Designing a nanobody against a Fusobacterium DUF1871 protein

The target is a DUF1871 domain-containing protein from Fusobacterium, possibly just one domain of it.

Target sequence: MLKNKEELIKQNVQEVINSWDPIGLMNICPEDEYEPEINKIVEFIICNKNINKISLSEEIRKIFNFYFTSVYNSINEVEEDVASKILEKCKNIL

Starting nanobody: AVQLQASGGGFVQPGGSLRLSCAASGFTSSLLLMGWFRQAPGKEREFVSAIRLNIGYTYYADSVKGRFTISRDNSKNTVYLQMNSLRAEDTATYYCAALGAVGATRQLYIYWGQGTQVTVSS

Here is the predicted structure of the unmutated complex.
């Protein structure tokens, strides 16, 4: 497996998640505020060969509900849009 | 009422160490993140370090990596900043900050402590 593929996936996920900023962390902390969540998303993408918009959006929801219990406001359409953006950015890598 | 009580500042020579602490009270629904900012005279307030309280994940400004360590004691809602290898450019007022919610809303706000002076000089 090429090291650059995983790093490119992580970079793409990071760009989408940081732009989304659903908790508002980017106004307070430096870069990488969502590093734990990004790493879990990348792990899911790498370990699941049949990933699609729905399965990725469900995983994103689970991750954010777990790490941000009581403050994360889940909206299916938003999570699906985030998943779609990640998959589009990674289309030529997967 | 939300309170952030910071302590541990002081005067130290270059190469020395100090330990800051900040205790939080008055958060009734969630307390997600605590950390430290600093402001030297004539400069903008800058991020130093933070910790996510539920998972222990830490953040550091590049200028302090390897010298400062943030830690937590969740039983006391308290964070600590161990500052080693202090330099003159670390001289600033250090402010404890917290990201949390009070009351029934999910809305998060930033809360600030009063500040504690750290002076590093020969």
């Amino acid at each position: 497996m090429l090291k650059n593929k995983e790093e490119l996936i992580k970079q793409n996920v990071q760009e989408v998640i940081n732009s989304w900023d659903p908790i508002g962390l980017m106004n307070i902390c430096p870069e990488d505020e969502y590093e734990p969540e990004i790493n879990k998303i990348v792990e899911f993408i790498i370990c699941n060969k049949n990933i699609n918009k729905i399965s990725l959006s469900e995983e994103i929801r689970k991750i954010f509900n777990f790490y941000f219990t009581s403050v994360y406001n889940s909206i299916n359409e938003v999570e699906e849009d985030v998943a779609s953006k990640i998959l589009e950015k990674c289309k030529n890598i997967l | 009422a939300v309170q952030l009580q910071a302590s541990g500042g002081g005067f130290v020579q270059p190469g020395g160490s100090l330990r800051l602490s900040c205790a939080a009270s008055g958060f009734t629904s969630s307390l997600l993140l605590m950390g430290w900012f600093r402001q030297a005279p004539g400069k903008e307030r800058e991020f130093v370090s933070a910790i996510r309280l539920n998972i222990g994940y830490t953040y550091y400004a590049d200028s302090v990596k390897g010298r400062f360590t943030i830690s937590r004691d969740n039983s006391k809602n308290t964070v600590y900043l161990q500052m080693n290898s202090l330099r003159a450019e670390d001289t600033a007022t250090y402010y404890c900050a917290a990201l949390g919610a009070v009351g029934a809303t999910r809305q998060l706000y930033i809360y600030w402590g009063q500040g504690t002076q750290v002076t590093v000089s020969s």

The site has three parts: a loop including target I23, G24, L25 and I28; an acidic stretch from target D32 to E37, which enters a helix; and a helix and loop from target F66 to N73, rich in aromatic residues. Numbering runs sequentially along each chain and follows no antibody scheme. Target residues are always labelled as such, and all others belong to the nanobody.

Every structure and every change in binding here is computed, not measured. Each mutant is compared with the parent, meaning the best design so far.

Problem. What does Y59→R, in CDR2, do to the starting design?

Solution. Predicted affinity increases, and this mutant becomes the parent. Tyrosine lies against target C29 and E33 and hydrogen-bonds to the latter's backbone. Arginine lies against target P30 and E33 and forms a salt bridge with that glutamate. R52 also gains a salt bridge to target E33, and Y57 a hydrogen bond to the target D32 backbone. Positive charge seems to suit this acidic stretch enough to outweigh some lost contact with target I28 and C29.

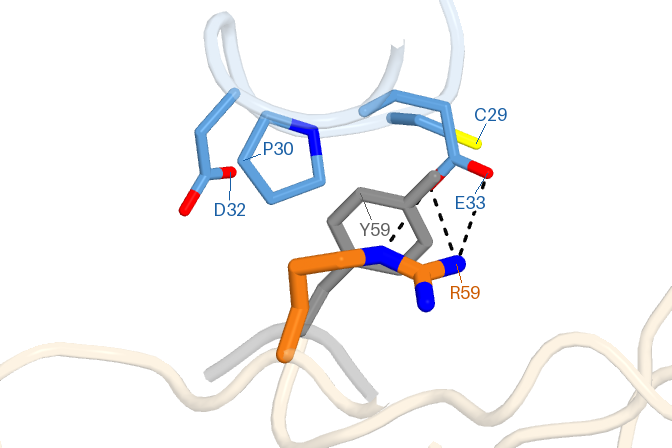
Y59→R beside target C29, P30, D32 and E33, with the old side chain gray, the new one orange and target residues blue. Dashes in these pictures mark polar contacts in a single prediction; the discussion ignores those that don't recur across predictions.

Problem. How does N54→K/R59→Y/L99→R/A104→G fare?

Solution. It is a far poorer predicted binder. With tyrosine back at 59, the salt bridges to target E33 disappear. K54 finds hydrogen bonds to target F66 and T69, and R99 in CDR3 to the backbone of target I23 and G24, while position 104 makes no lasting contact either way. Lost charge pairing is a plausible cause, but no substitution is isolated.

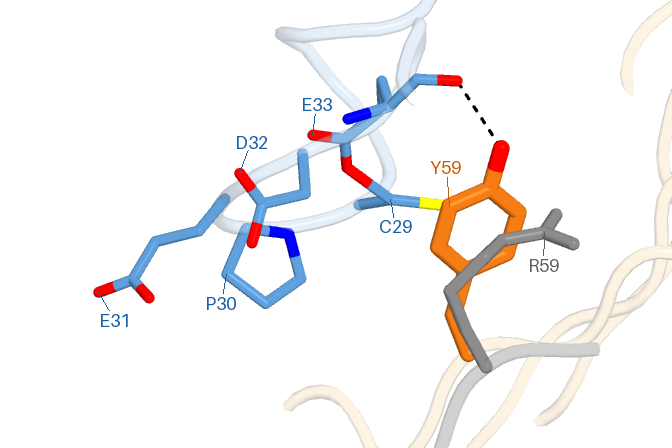
R59→Y with the target stretch from C29 to E33.

Problem. What happens with R59→Y/I110→L?

Solution. Computed binding goes down. In CDR3, leucine at 110 rests on target I28 just as isoleucine does. The reversion at 59 again removes the salt bridges to target E33 and the bond from Y57 to target D32, making it the likelier culprit.

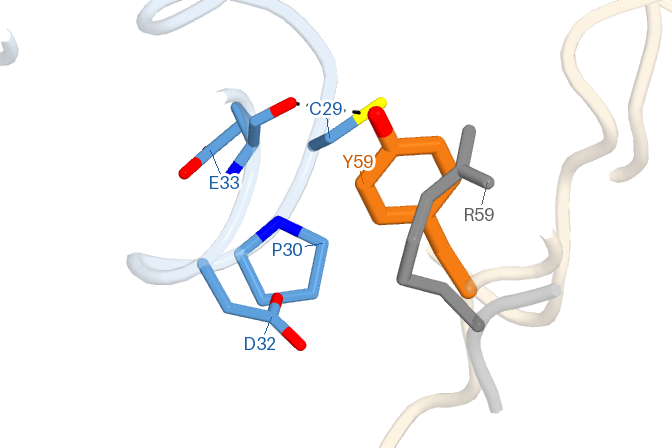
R59→Y near target C29, P30, D32 and E33.

Problem. Does N54→M, in CDR2, change anything?

Solution. It is predicted to be tolerated, with no real gain, so the parent stays. Asparagine's hydrogen bond to the target Y67 backbone gives way to methionine packing against the same residue, apparently an even trade.

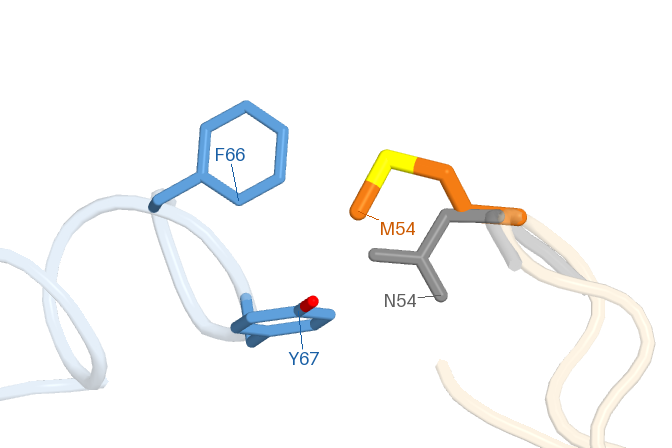
N54→M next to target F66 and Y67.

Problem. What should we expect from Y57→V, in the same loop?

Solution. Predicted affinity decreases sharply. Tyrosine spreads over target D32, E33, E35 and P36 and bonds to the target D32 backbone, whereas valine reaches only the proline. R59 gains a salt bridge to target D32, but that evidently cannot replace the ring's broad surface and hydrogen bond.

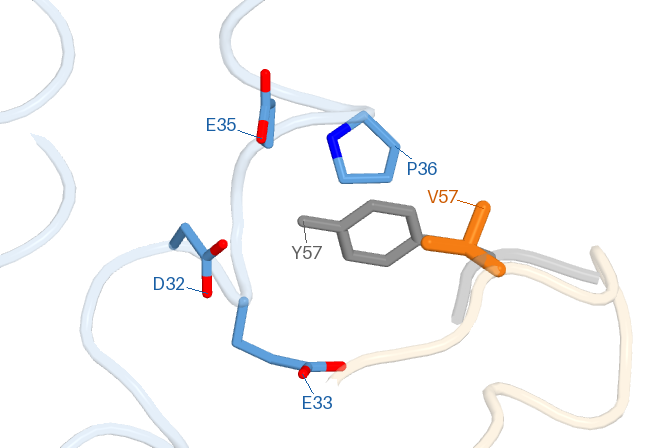
Y57→V facing target D32, E33, E35 and P36.

Problem. And if the mutant is Y57→T/L99→R/L108→I/I110→L?

Solution. This is expected to hurt badly. Threonine, like valine, retains only target P36. R99 bonds to the target G24 backbone, and the swaps at 108 and 110 keep their hydrophobic partners. Shortening residue 57 could account for the loss, though the other substitutions may contribute.

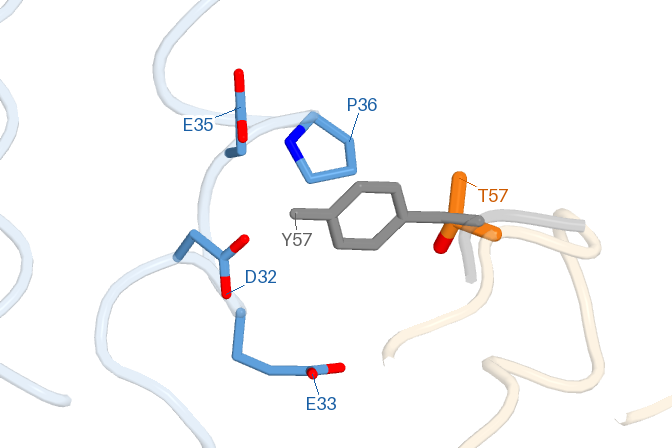
Y57→T alongside target D32, E33, E35 and P36.

Problem. Where does the CDR3 pair L99→Y/L108→P lead?

Solution. The mutant is a better predicted binder and becomes the parent. Leucine at 99 only grazes target L25. Tyrosine settles against target L25 and I28 and hydrogen-bonds to the backbone of target I23 and G24, serving both the nonpolar and polar parts of that loop. Proline at 108 keeps target V71 but gives up target I23. The new contacts point to Y99, although the credit belongs to the pair.

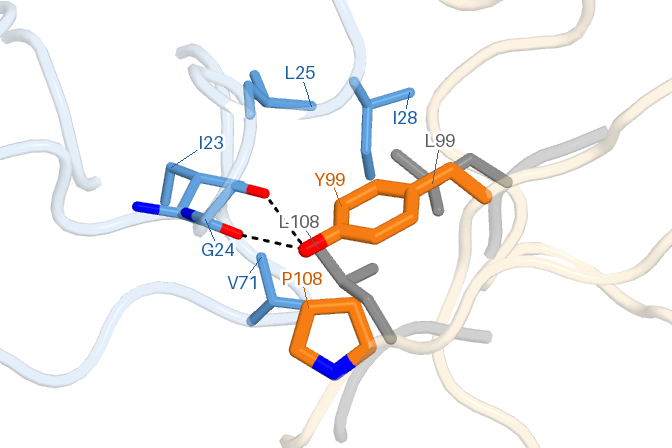
L99→Y/L108→P with target I23, G24, L25, I28 and V71.

Problem. How does S30→K/N54→K/Q107→V/I110→L compare with this parent?

Solution. Computed binding goes up, and all four substitutions are carried forward. In CDR1, K30 leans on target S70, which serine hardly reaches. Position 54 exchanges its bond to the target Y67 backbone for packing and a backbone bond at target F66, and L32 regains target F68. Residue 107 stays clear of the target, and 110 stays on target I28. Neither lysine forms a salt bridge, so reach may be what they offer, but their separate effects are unknown.

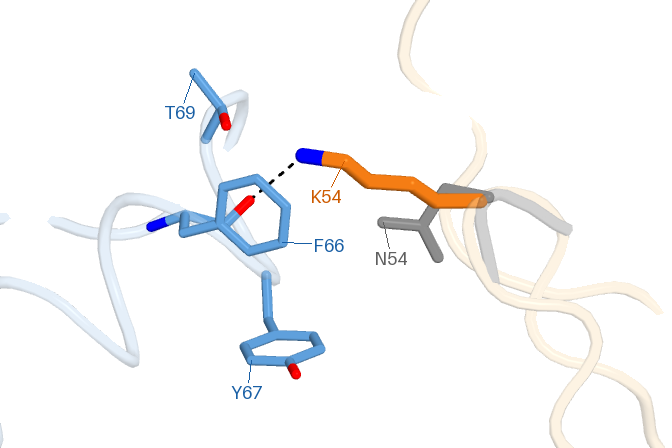
N54→K beside target F66, Y67 and T69.

Problem. What comes of R52→H/Y57→T/Y99→W/R106→V?

Solution. The combination is predicted to be severely damaging. No reliable bound structure emerges, so the new contacts cannot be described. In the parent, R52 and Y57 hold the acidic stretch, Y99 holds the loop around target G24, and R106 in CDR3 hydrogen-bonds to target T69, Y72 and N73. All parts of the site are probably disturbed at once.

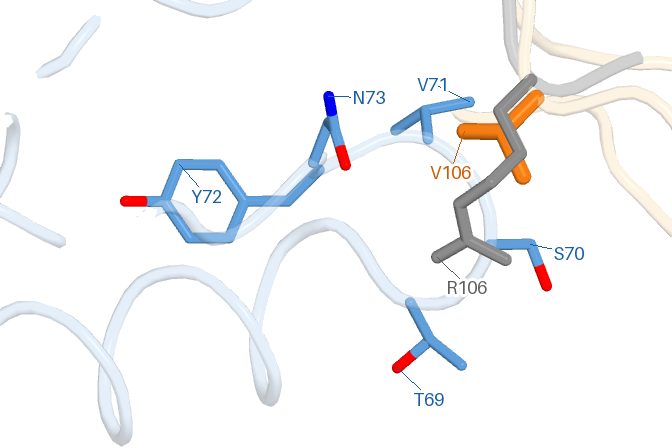
R106→V and the target loop from T69 to N73.

Problem. What is the effect of Y99→R alone?

Solution. Computed binding falls steeply. Arginine keeps a bond to the target I23 backbone but loses the one to target G24, along with the packing against target L25 and I28. This uncharged loop appears to prefer an aromatic ring to a flexible, charged chain.

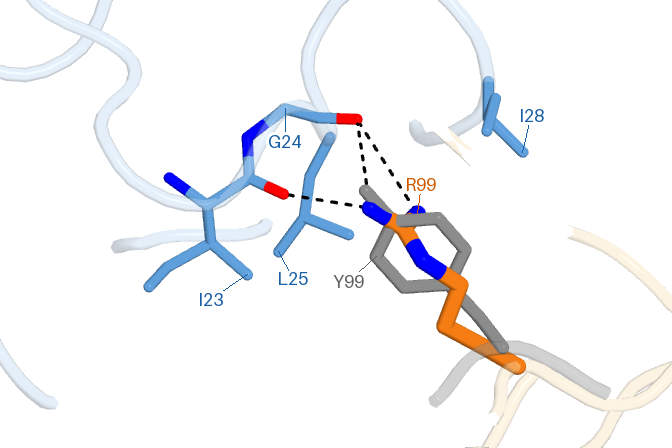
Y99→R among target I23, G24, L25 and I28.

Problem. How does the interface respond to L32→V/R52→K?

Solution. Predicted affinity decreases greatly. Valine at 32, in CDR1, still touches target F68 and V71. Lysine at 52 keeps the salt bridge to target E37 but loses that to target E33, and Y99 loses its bond to target G24. Arginine's broad guanidinium group may span both glutamates better than lysine's amine, though a cost from V32 cannot be excluded.

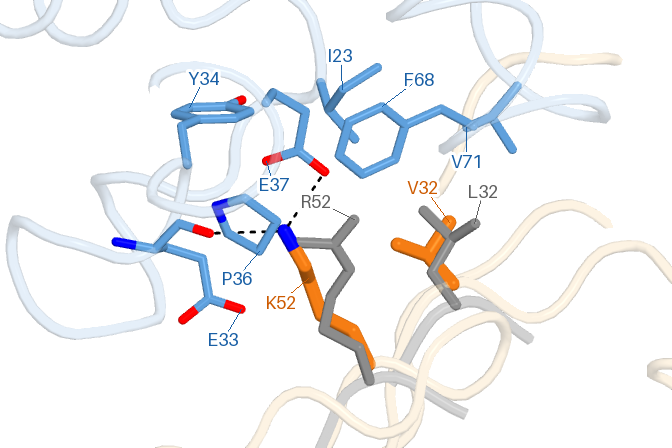
L32→V/R52→K with target residues including E33, E37, F68 and V71.

Problem. What about R52→L by itself?

Solution. This too is a much poorer predicted binder. Arginine pairs with target E33 and E37, bonds to the target E33 backbone and rests on target F68. Leucine, shorter and uncharged, holds no persistent contact. With nothing else substituted, this is direct evidence for the importance of R52 in the model.

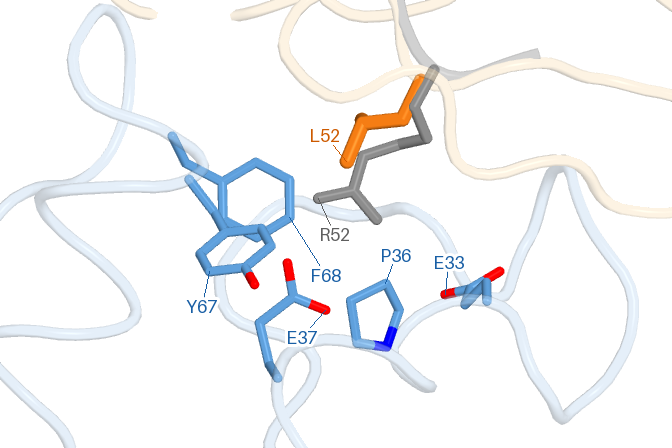
R52→L opposite target E33, P36, E37, Y67 and F68.

Problem. Which way does L32→F/L33→M/Y57→H/P108→W go?

Solution. Computed binding goes far down. M33 meets target C29, and W108 adds packing and a backbone bond at target I23. However, F32 loses target F68, and H57 keeps only target P36. The loss at 57 resembles those with valine and threonine, suggesting that a smaller ring is insufficient, but blame cannot be assigned to it alone.

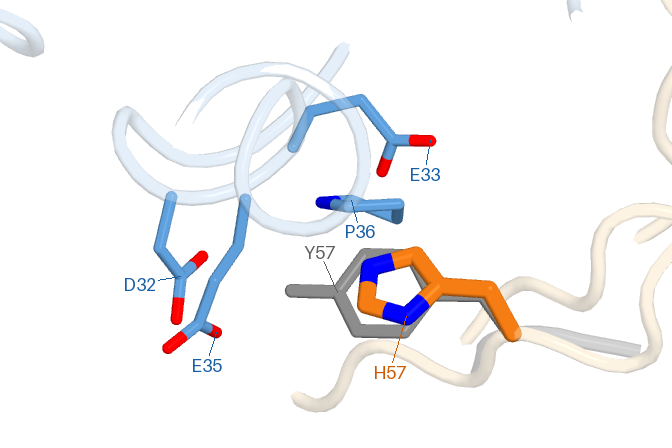
Y57→H near target D32, E33, E35 and P36.

Problem. What follows from restoring starting residues with K30→S/R59→Y/Y99→L/P108→L?

Solution. It is expected to hurt a great deal. The salt bridges to target E33 vanish, residue 99 loses its backbone bonds to target I23 and G24, and S30 scarcely meets target S70. L108 still covers target V71. K65 gains a salt bridge to target E31, but D62 brings a like charge near that same glutamate.

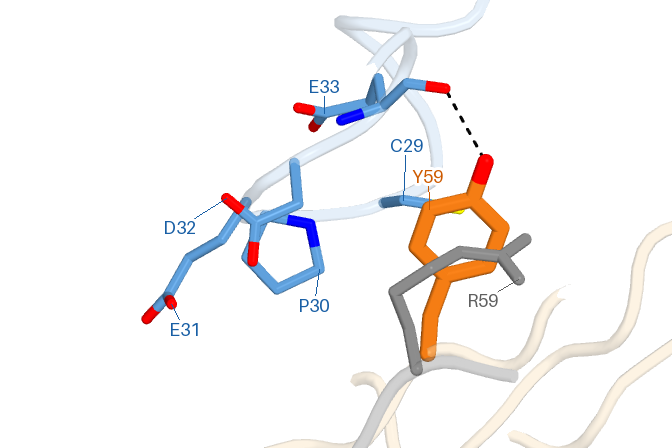
R59→Y along target C29 through E33.

Problem. And with only K30→S/P108→L?

Solution. Predicted affinity decreases, though less steeply, which suggests that R59 and Y99 are valuable as a pair. Contact between residue 30 and target S70 fades, while L108 keeps target V71. Elsewhere, R59 switches its salt bridge from target E33 to target D32, and R106 loses its bond to target T69, so part of the cost may be indirect.

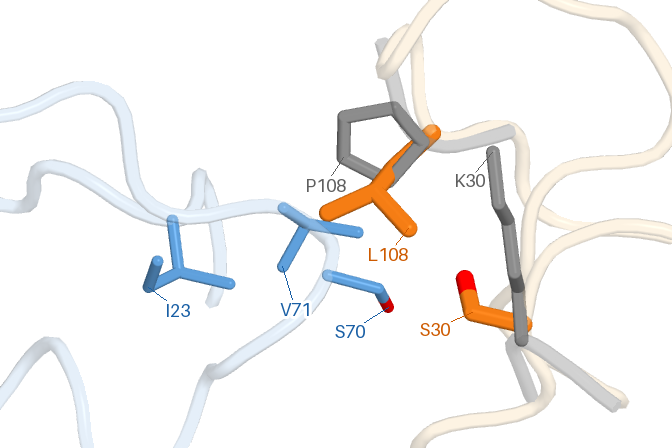
K30→S/P108→L with target I23, S70 and V71.

Problem. Does K54→A/A101→G help, hurt or make no difference?

Solution. It is predicted to be damaging. A54 lacks lysine's packing and backbone bond at target F66. Position 101, in CDR3, only brushes the target before and after. K30 also parts from target S70 and L32 from target F68, so this side of the interface seems to loosen.

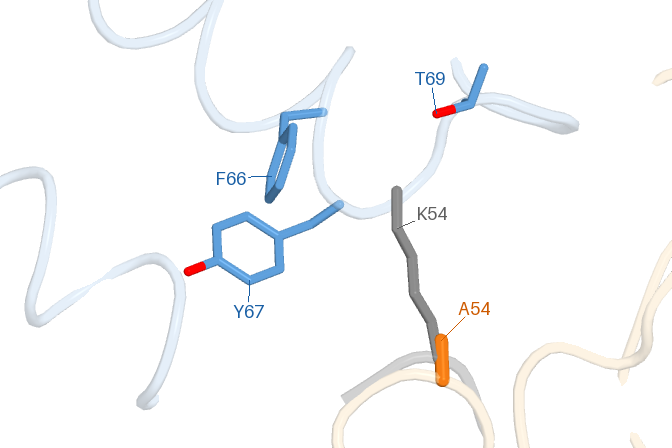
K54→A next to target F66, Y67 and T69.

Problem. What do the larger side chains of L32→W/A101→M bring?

Solution. Computed binding drops markedly. W32 leaves target F68 and lies along target T69, S70 and V71, and M101 also presses on the latter two. R106 loses its hold on target T69 and V71, and framework F37 loses target I28. The added bulk may crowd R106 away from its partners.

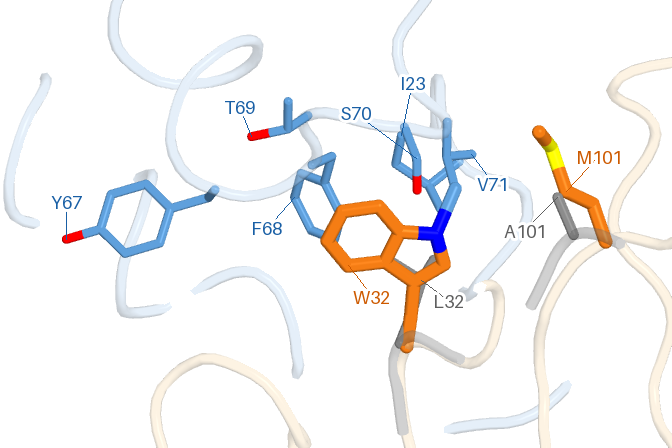
L32→W/A101→M near target F68, T69, S70 and V71.

Problem. How does Y57→R fare against the acidic stretch?

Solution. The mutant is a poorer predicted binder. Arginine keeps target P36 and the bond to the target D32 backbone, and it adds salt bridges to target E33 and E35. Yet neither residue 57 nor R59 now packs against target E33. The contacts do not fully explain the decline, but lost ring packing or repulsion among neighbouring arginines may offset the new charge pairs.

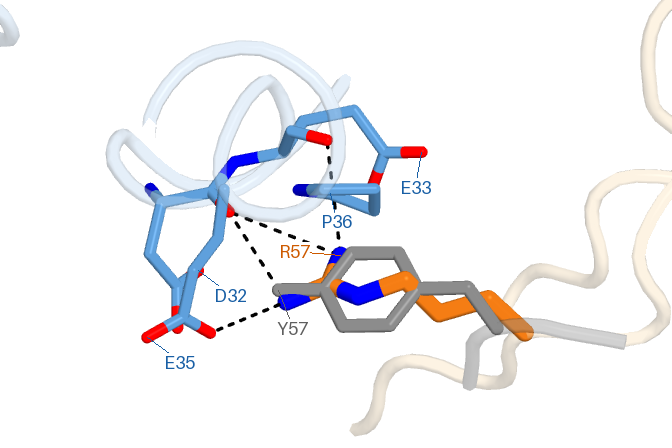
Y57→R beside target D32, E33, E35 and P36.

The best design overall carries S30→K/N54→K/Y59→R/L99→Y/Q107→V/L108→P/I110→L. It is a far better predicted binder than the start, with a confidently modelled interface.

Final sequence: AVQLQASGGGFVQPGGSLRLSCAASGFTSKLLLMGWFRQAPGKEREFVSAIRLKIGYTRYADSVKGRFTISRDNSKNTVYLQMNSLRAEDTATYYCAAYGAVGATRVPYLYWGQGTQVTVSS

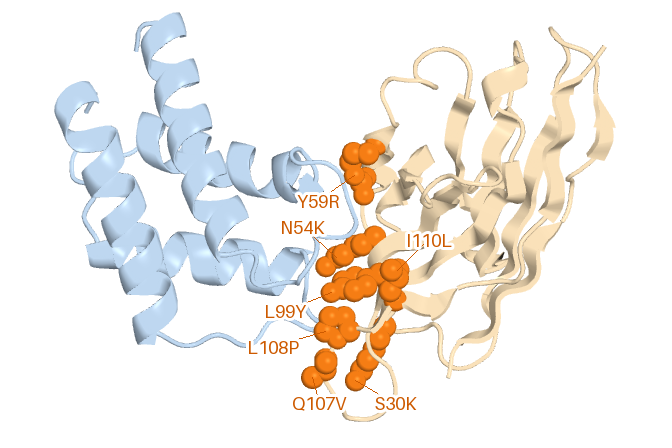
The final complex, with the target pale blue, the nanobody pale orange and side chains that differ from the start as orange spheres.

What, then, does this target want? At the acidic stretch, the predictions favor arginine at 52 to span target E33 and E37, arginine at 59 to pair with target E33, and tyrosine at 57 for packing and a backbone bond. At the loop from target I23 to I28, they favor tyrosine at 99, with F37 and L110 also covering target I28.

Along target F66 to N73, the favored design has lysines at 30 and 54, leucine at 32, hydrogen bonds from R106 and proline at 108. The evidence there comes mostly from combined substitutions, and methionine does about as well as asparagine at 54.

The predictions argue against replacing R52, shrinking Y57, putting arginine at 57 or 99, and enlarging 32 and 101 together. Added charge or bulk is a doubtful bargain when it costs packing or hydrogen bonds already in place.